Binder variants against intracellular septation protein A

Target, intracellular septation protein A: MSTNMVVYINDSRRIEFDRGSSLPGQVRHRLEALDLELARGVELPQGRIDTPTTEQKAHFAIEQLLNQLTREAGDSAVASLWCAYVATRLPALAAIRVAETAEGFEVDLQFD

Starting minibinder: SEEEKLHLSRAIIREMQELIEIVRRNPGDRRVVERAIRRLYELKRIVEERLPGFLEARIHVSYSGGLASVSFGLKRRFFKRRRR

All structures and binding outcomes here came from computed models of the complex, and none was measured.

1. Phe79Tyr, in a loop near the binder's C-terminus, performed about as well in silico as the starting design, which remained the template for further replacements. Phe79 had rested against target Glu103, whereas tyrosine found no steady partner, suggesting that this contact mattered little.

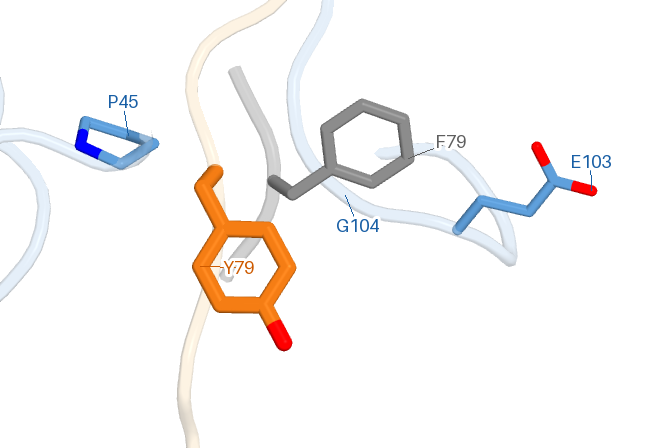
Phe79Tyr with target Pro45, Glu103 and Gly104, showing the old side chain in gray, the new one in orange and target residues in blue. Here and below, any dashes link polar atoms that lie close in one sampled model; the text follows the consensus of the predictions, so the two can differ.

2. Arg24Trp + Lys75Ile underperformed the template by a wide margin in silico. Arg24, in the binder's first helix, had touched target Met1, and Lys75, in its second strand, had lain against target Glu106 and Asp108. The mutant could not be placed reliably on the target. Removing a positive charge beside two acidic residues may have hurt, though either replacement could have been responsible.

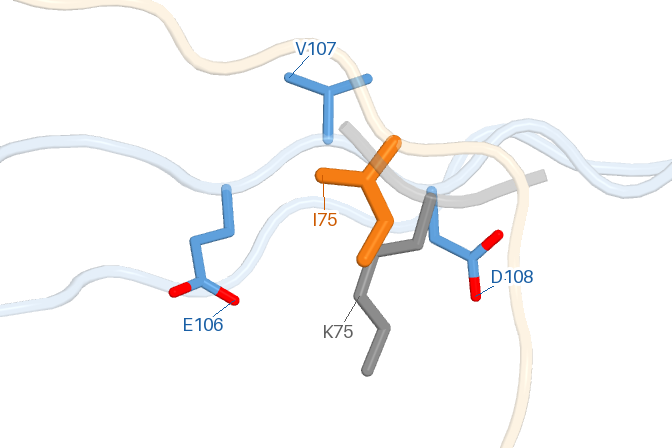
Lys75Ile with target Glu106, Val107 and Asp108.

3. Phe78Lys, in the second strand, fell far below the template in silico and left the binding mode uncertain. Phe78 had packed against target His59, Glu63, Phe105 and Val107, with a backbone hydrogen bond to Phe105. A flexible, charged lysine was probably a poor substitute for a ring covering this partly nonpolar patch.

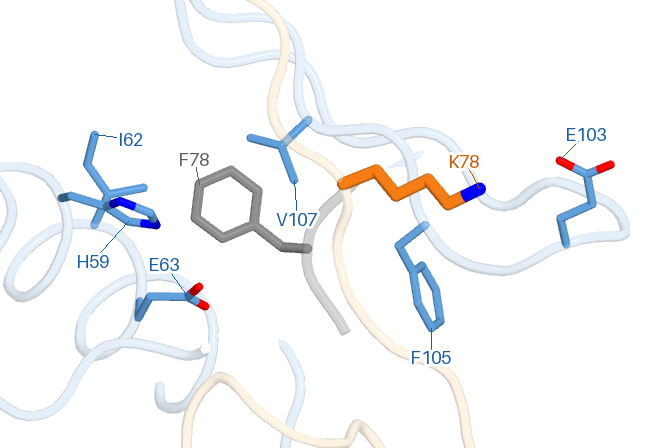
Phe78Lys with target His59, Ile62, Glu63, Phe105 and Val107.

4. Leu6Phe + Ile20Thr, both in the first helix, greatly underperformed in silico, giving no dependable model of the complex. Leu6 had contacted target Gln46, and Ile20 target Phe111 and Asp112. Extra bulk at position 6 or lost nonpolar surface at position 20 could explain this, but the two were not separated.

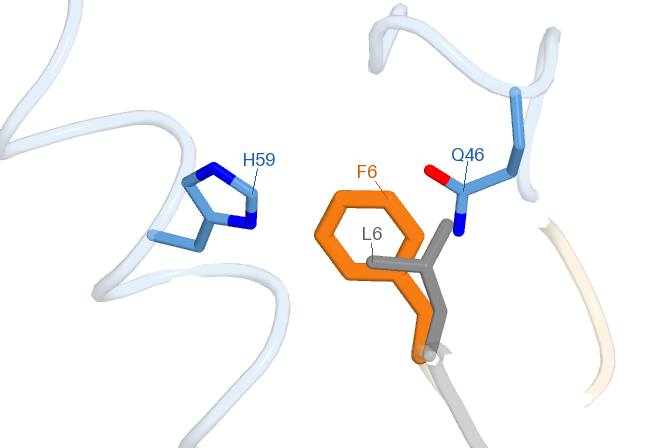
Leu6Phe, overlaid on the template's pose, with target Gln46 and His59.

5. Glu21Trp, also in the first helix, underperformed in silico. Glutamate had only grazed target Met1, and tryptophan made no lasting contact, although binder Arg24 gained a hydrogen bond to the backbone of target Asp112. These contacts did not explain the decline.

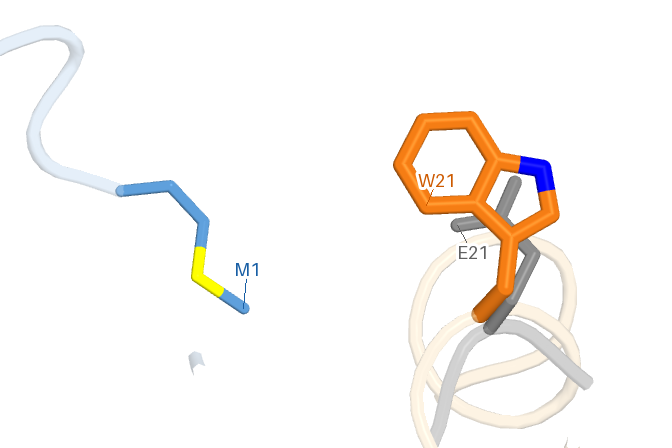
Glu21Trp with target Met1.

6. With Phe72His + Phe78Met, the mutant underperformed severely in silico, and its position on the target was unresolved. Phe72, in the second strand, had packed against target Phe111 and hydrogen-bonded through its backbone to Gln110 and Phe111. Phe78 had covered the patch around target Phe105 and Val107. A more polar ring and a flexible chain may have loosened both ends of the strand, though their shares were unknown.

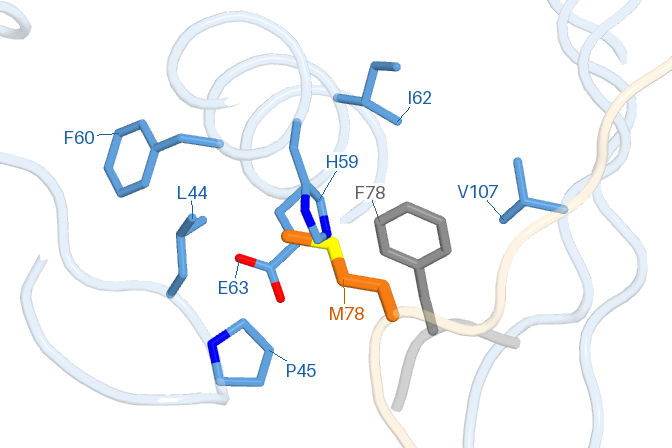
Phe78Met, overlaid on the template's pose, with target residues including His59, Ile62, Glu63 and Val107.

7. Leu74Lys + Phe79Leu did far worse than the template in silico, with no trustworthy bound arrangement. Leu74, midway along the second strand, had paired backbone to backbone with target Leu109, while Phe79 had touched target Glu103. Since mutant 1 shed the latter contact harmlessly, a charge beside nonpolar Leu109 seemed the likelier cause.

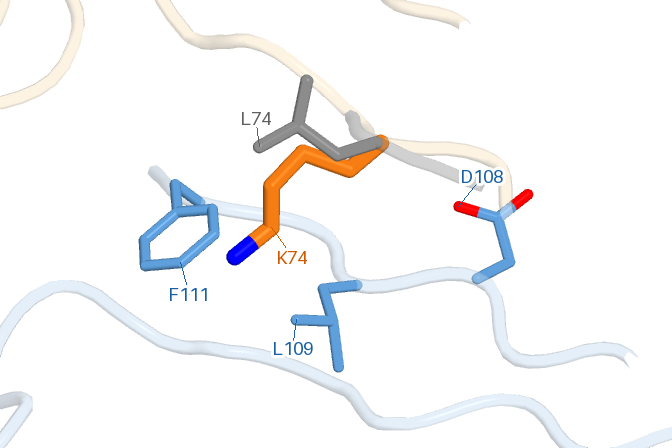
Leu74Lys, overlaid on the template's pose, with target Asp108, Leu109 and Phe111.

8. Phe79Pro outperformed the template in silico and took its place. Proline only brushed target Glu103 and Gly104, but contacts shifted elsewhere. Binder Glu3 and Ile13 now packed against target Gln46 and Phe111, respectively, and binder Gln17 hydrogen-bonded to target Glu55. Meanwhile binder Arg10 and Phe78 lost their packing with target Gln56 and His59, and binder Ser71 its hydrogen bond to target Gln110. Proline restricts the backbone, so a stiffer loop may have helped the binder settle differently.

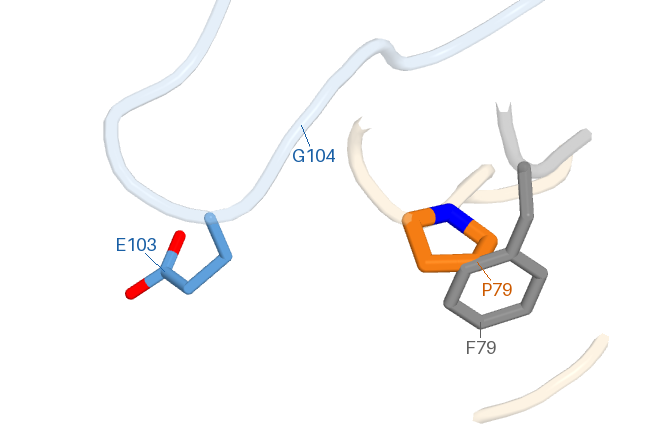
Phe79Pro with target Glu103 and Gly104.

9. Arg76His, in the second strand, underperformed the new template in silico. Both residues made the same backbone hydrogen bond with target Val107, so the contacts offered no explanation. Arginine's reach or charge may have suited the acidic target strand better.

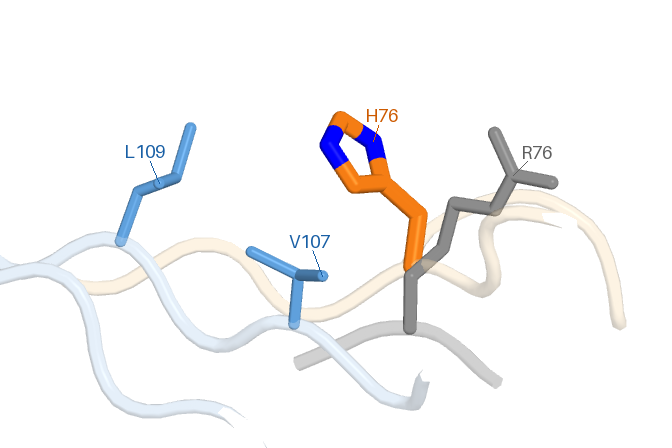
Arg76His with target Val107 and Leu109.

10. Arg24Tyr came out roughly level with the template in silico and was not kept. Tyrosine lay against target Met1 just as arginine had, so this helix position apparently needed no charge. That cast more suspicion on Lys75Ile in mutant 2, without clearing the larger tryptophan.

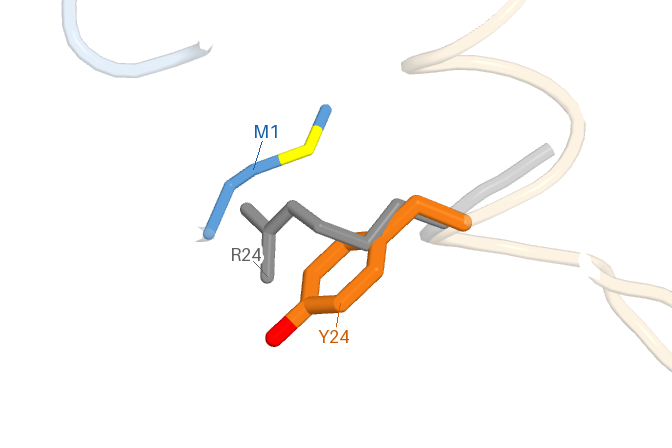
Arg24Tyr with target Met1.

11. Phe72Ile underperformed in silico. Isoleucine preserved the backbone hydrogen bonds to target Gln110 and Phe111 and still packed against Phe111. Binder Ser71, Leu74 and Phe78 gained contacts with target Gln110, Phe111 and Glu63, respectively, while binder Glu3, Gln17 and Arg77 lost theirs with target Gln46, Glu55 and Glu106. This exchange gave no clear explanation, though a flat ring may fit target Phe111 better than a branched chain.

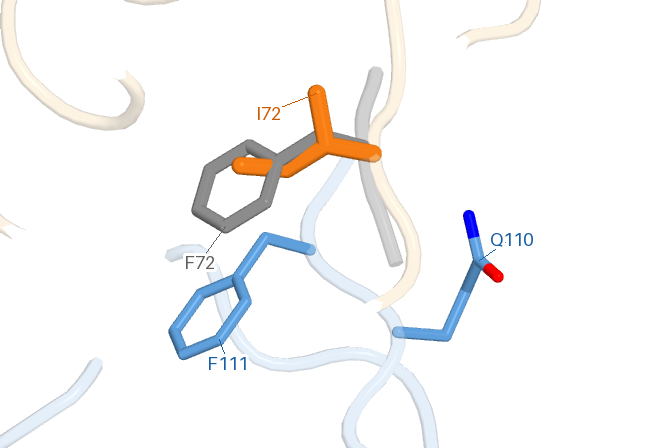
Phe72Ile with target Gln110 and Phe111.

12. Phe72Ile + Gly73Leu underperformed heavily in silico and could not be positioned with confidence. Binder Gly73 had made only glancing contact with target Leu109 and Gln110. Because Phe72Ile alone had cost less, the leucine probably added to the damage, perhaps by crowding the paired strands or the binder's own fold.

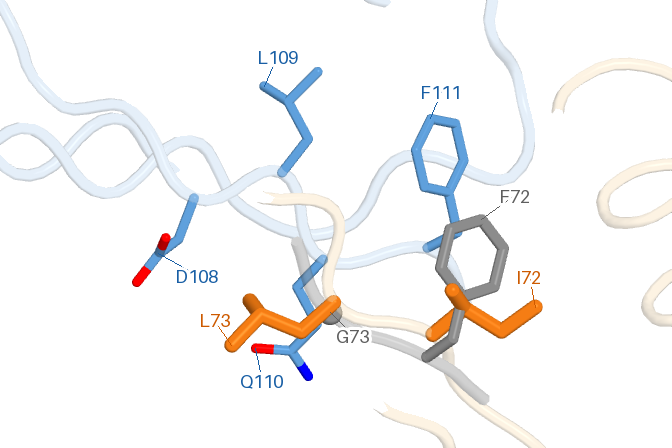
Phe72Ile + Gly73Leu with target Asp108, Leu109, Gln110 and Phe111.

13. Lys80Asn, in the C-terminal loop, made little difference in silico, and the template stood. Asparagine retained the backbone hydrogen bond with target Glu103 but gave up packing against Gly104. Target Glu55 traded a hydrogen bond from binder Gln17 for a salt bridge with binder Arg14. The lysine side chain seemed dispensable in this template.

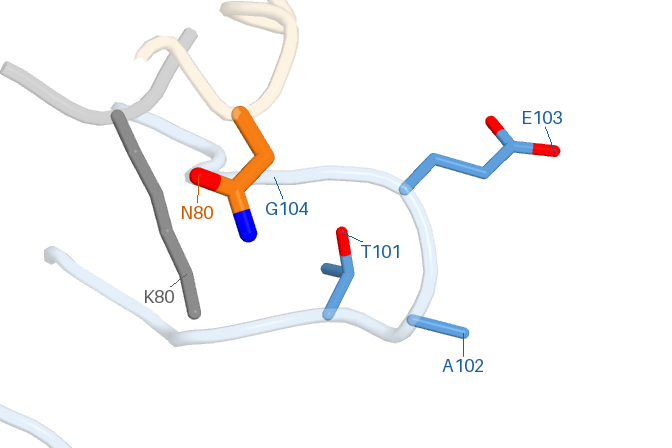
Lys80Asn with target Thr101, Ala102, Glu103 and Gly104.

14. Lys75Tyr left the mutant far behind the template in silico, without a convincing placement on the target. Lysine had rested against target Asp108. Together with mutant 2, this suggested that a flexible, positive side chain suited that acidic stretch better than a bulky, neutral one.

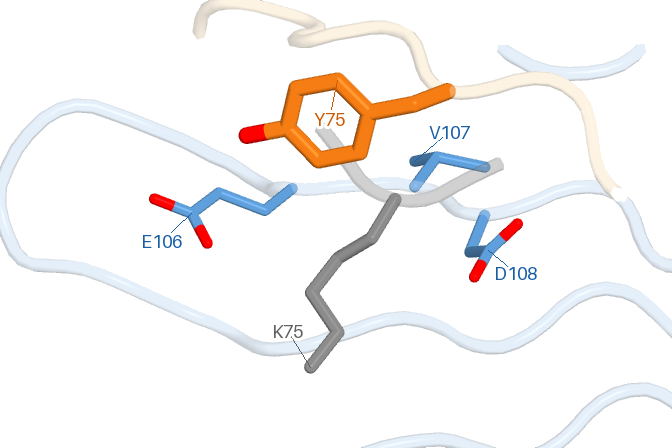
Lys75Tyr with target Glu106, Val107 and Asp108.

15. Leu74Val outperformed in silico and joined Phe79Pro in the template. Valine kept the backbone hydrogen bond with target Leu109 and added packing against that residue. Its beta-branched side chain favors strands and, unlike the lysine of mutant 7, is nonpolar, which plausibly explained the better fit.

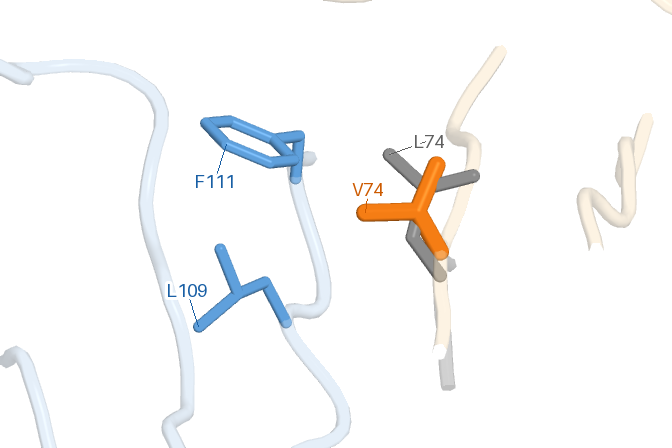
Leu74Val with target Leu109 and Phe111.

16. Phe78Thr underperformed sharply in silico, and no reliable complex emerged. In this template, Phe78 had paired with the backbone of target Phe105 and packed against Val107. Threonine also favors strands, so the loss of the large nonpolar ring seemed to matter more, consistent with the lysine and methionine mutants.

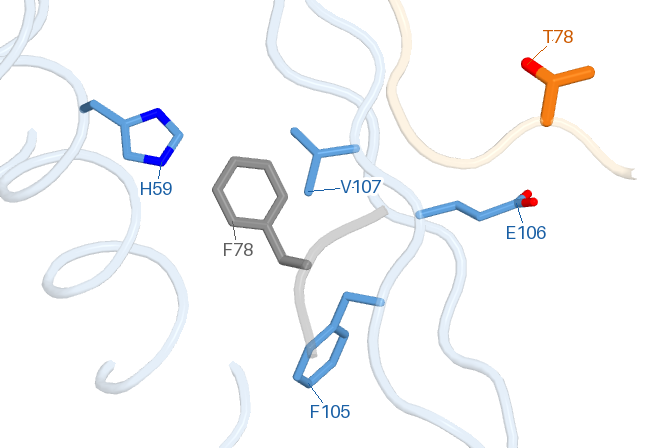
Phe78Thr, overlaid on the template's pose, with target His59, Phe105, Glu106 and Val107.

17. Glu3Leu + Arg10Thr, both in the first helix, outperformed the template in silico, and the pair was kept. Glu3 had by then no steady partner, whereas leucine lay against target Gln46, Gly47 and Ile49. Arg10 had merely skimmed the target, whereas threonine packed against target Glu55 and Gln56 and hydrogen-bonded to Gln56. Binder Glu2, Leu6 and His7 gained packing with target Gln46, Leu44 and Ile49, respectively. In exchange, binder Lys75 lost its contact with target Asp108, and binder Arg77 its salt bridge with target Glu106. A nonpolar residue and a short polar one may have seated the helix more snugly, though neither could be credited alone.

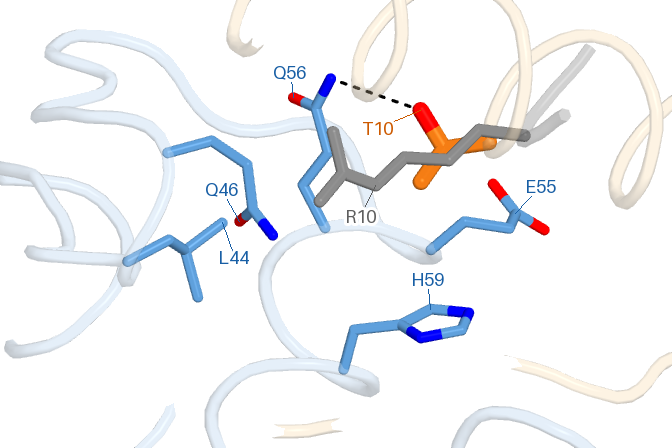
Arg10Thr with target Leu44, Gln46, Glu55, Gln56 and His59.

The best design carried Glu3Leu + Arg10Thr + Leu74Val + Phe79Pro. It far outperformed the starting design in silico, and its interface was predicted with confidence.

Final sequence: SELEKLHLSTAIIREMQELIEIVRRNPGDRRVVERAIRRLYELKRIVEERLPGFLEARIHVSYSGGLASVSFGVKRRFPKRRRR

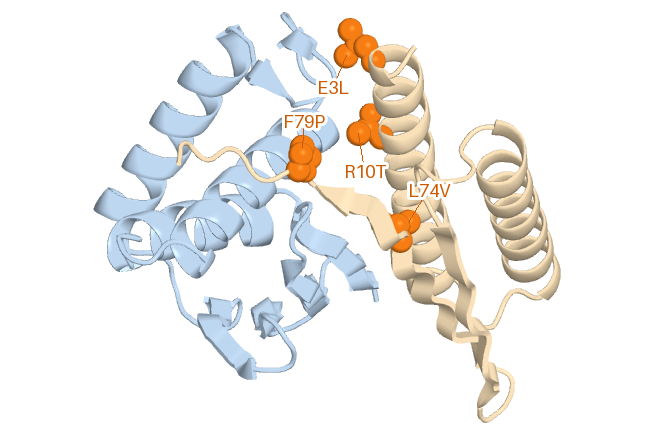
The final complex, with the target in pale blue, the binder in pale orange and side chains that differ from the start as orange spheres.

Overall, the predictions favored a binder whose second strand paired with target residues 105 to 111 through the backbones of positions 72, 74, 76 and 78. The preferred side chains were phenylalanine at 72 against target Phe111, compact nonpolar valine at 74 against target Leu109, and phenylalanine at 78 against target Ile62, Glu63, Phe105 and Val107. The models also favored keeping the binder's small Gly73 and positive Lys75 and Arg76, with proline following the strand at 79. From the first strand, binder Arg58 formed a salt bridge with target Asp108, although it was never varied.

The first helix supplied the rest of the predicted grip. Nonpolar Leu3 near target Ile49 and small, polar Thr10 at target Gln56 were favored as a pair, while binder Ile13, Gln17 and Ile20 lay against target Phe111. Binder positions 24 and 80 each tolerated a neutral replacement. The predictions argued against removing the binder's rings at 72 or 78, exchanging Lys75 for a bulky neutral residue, or placing histidine at 76 or tryptophan at 21. Less directly, the double mutants warned against bulk at 73, charge at 74, and combining a larger residue at 6 with a polar one at 20.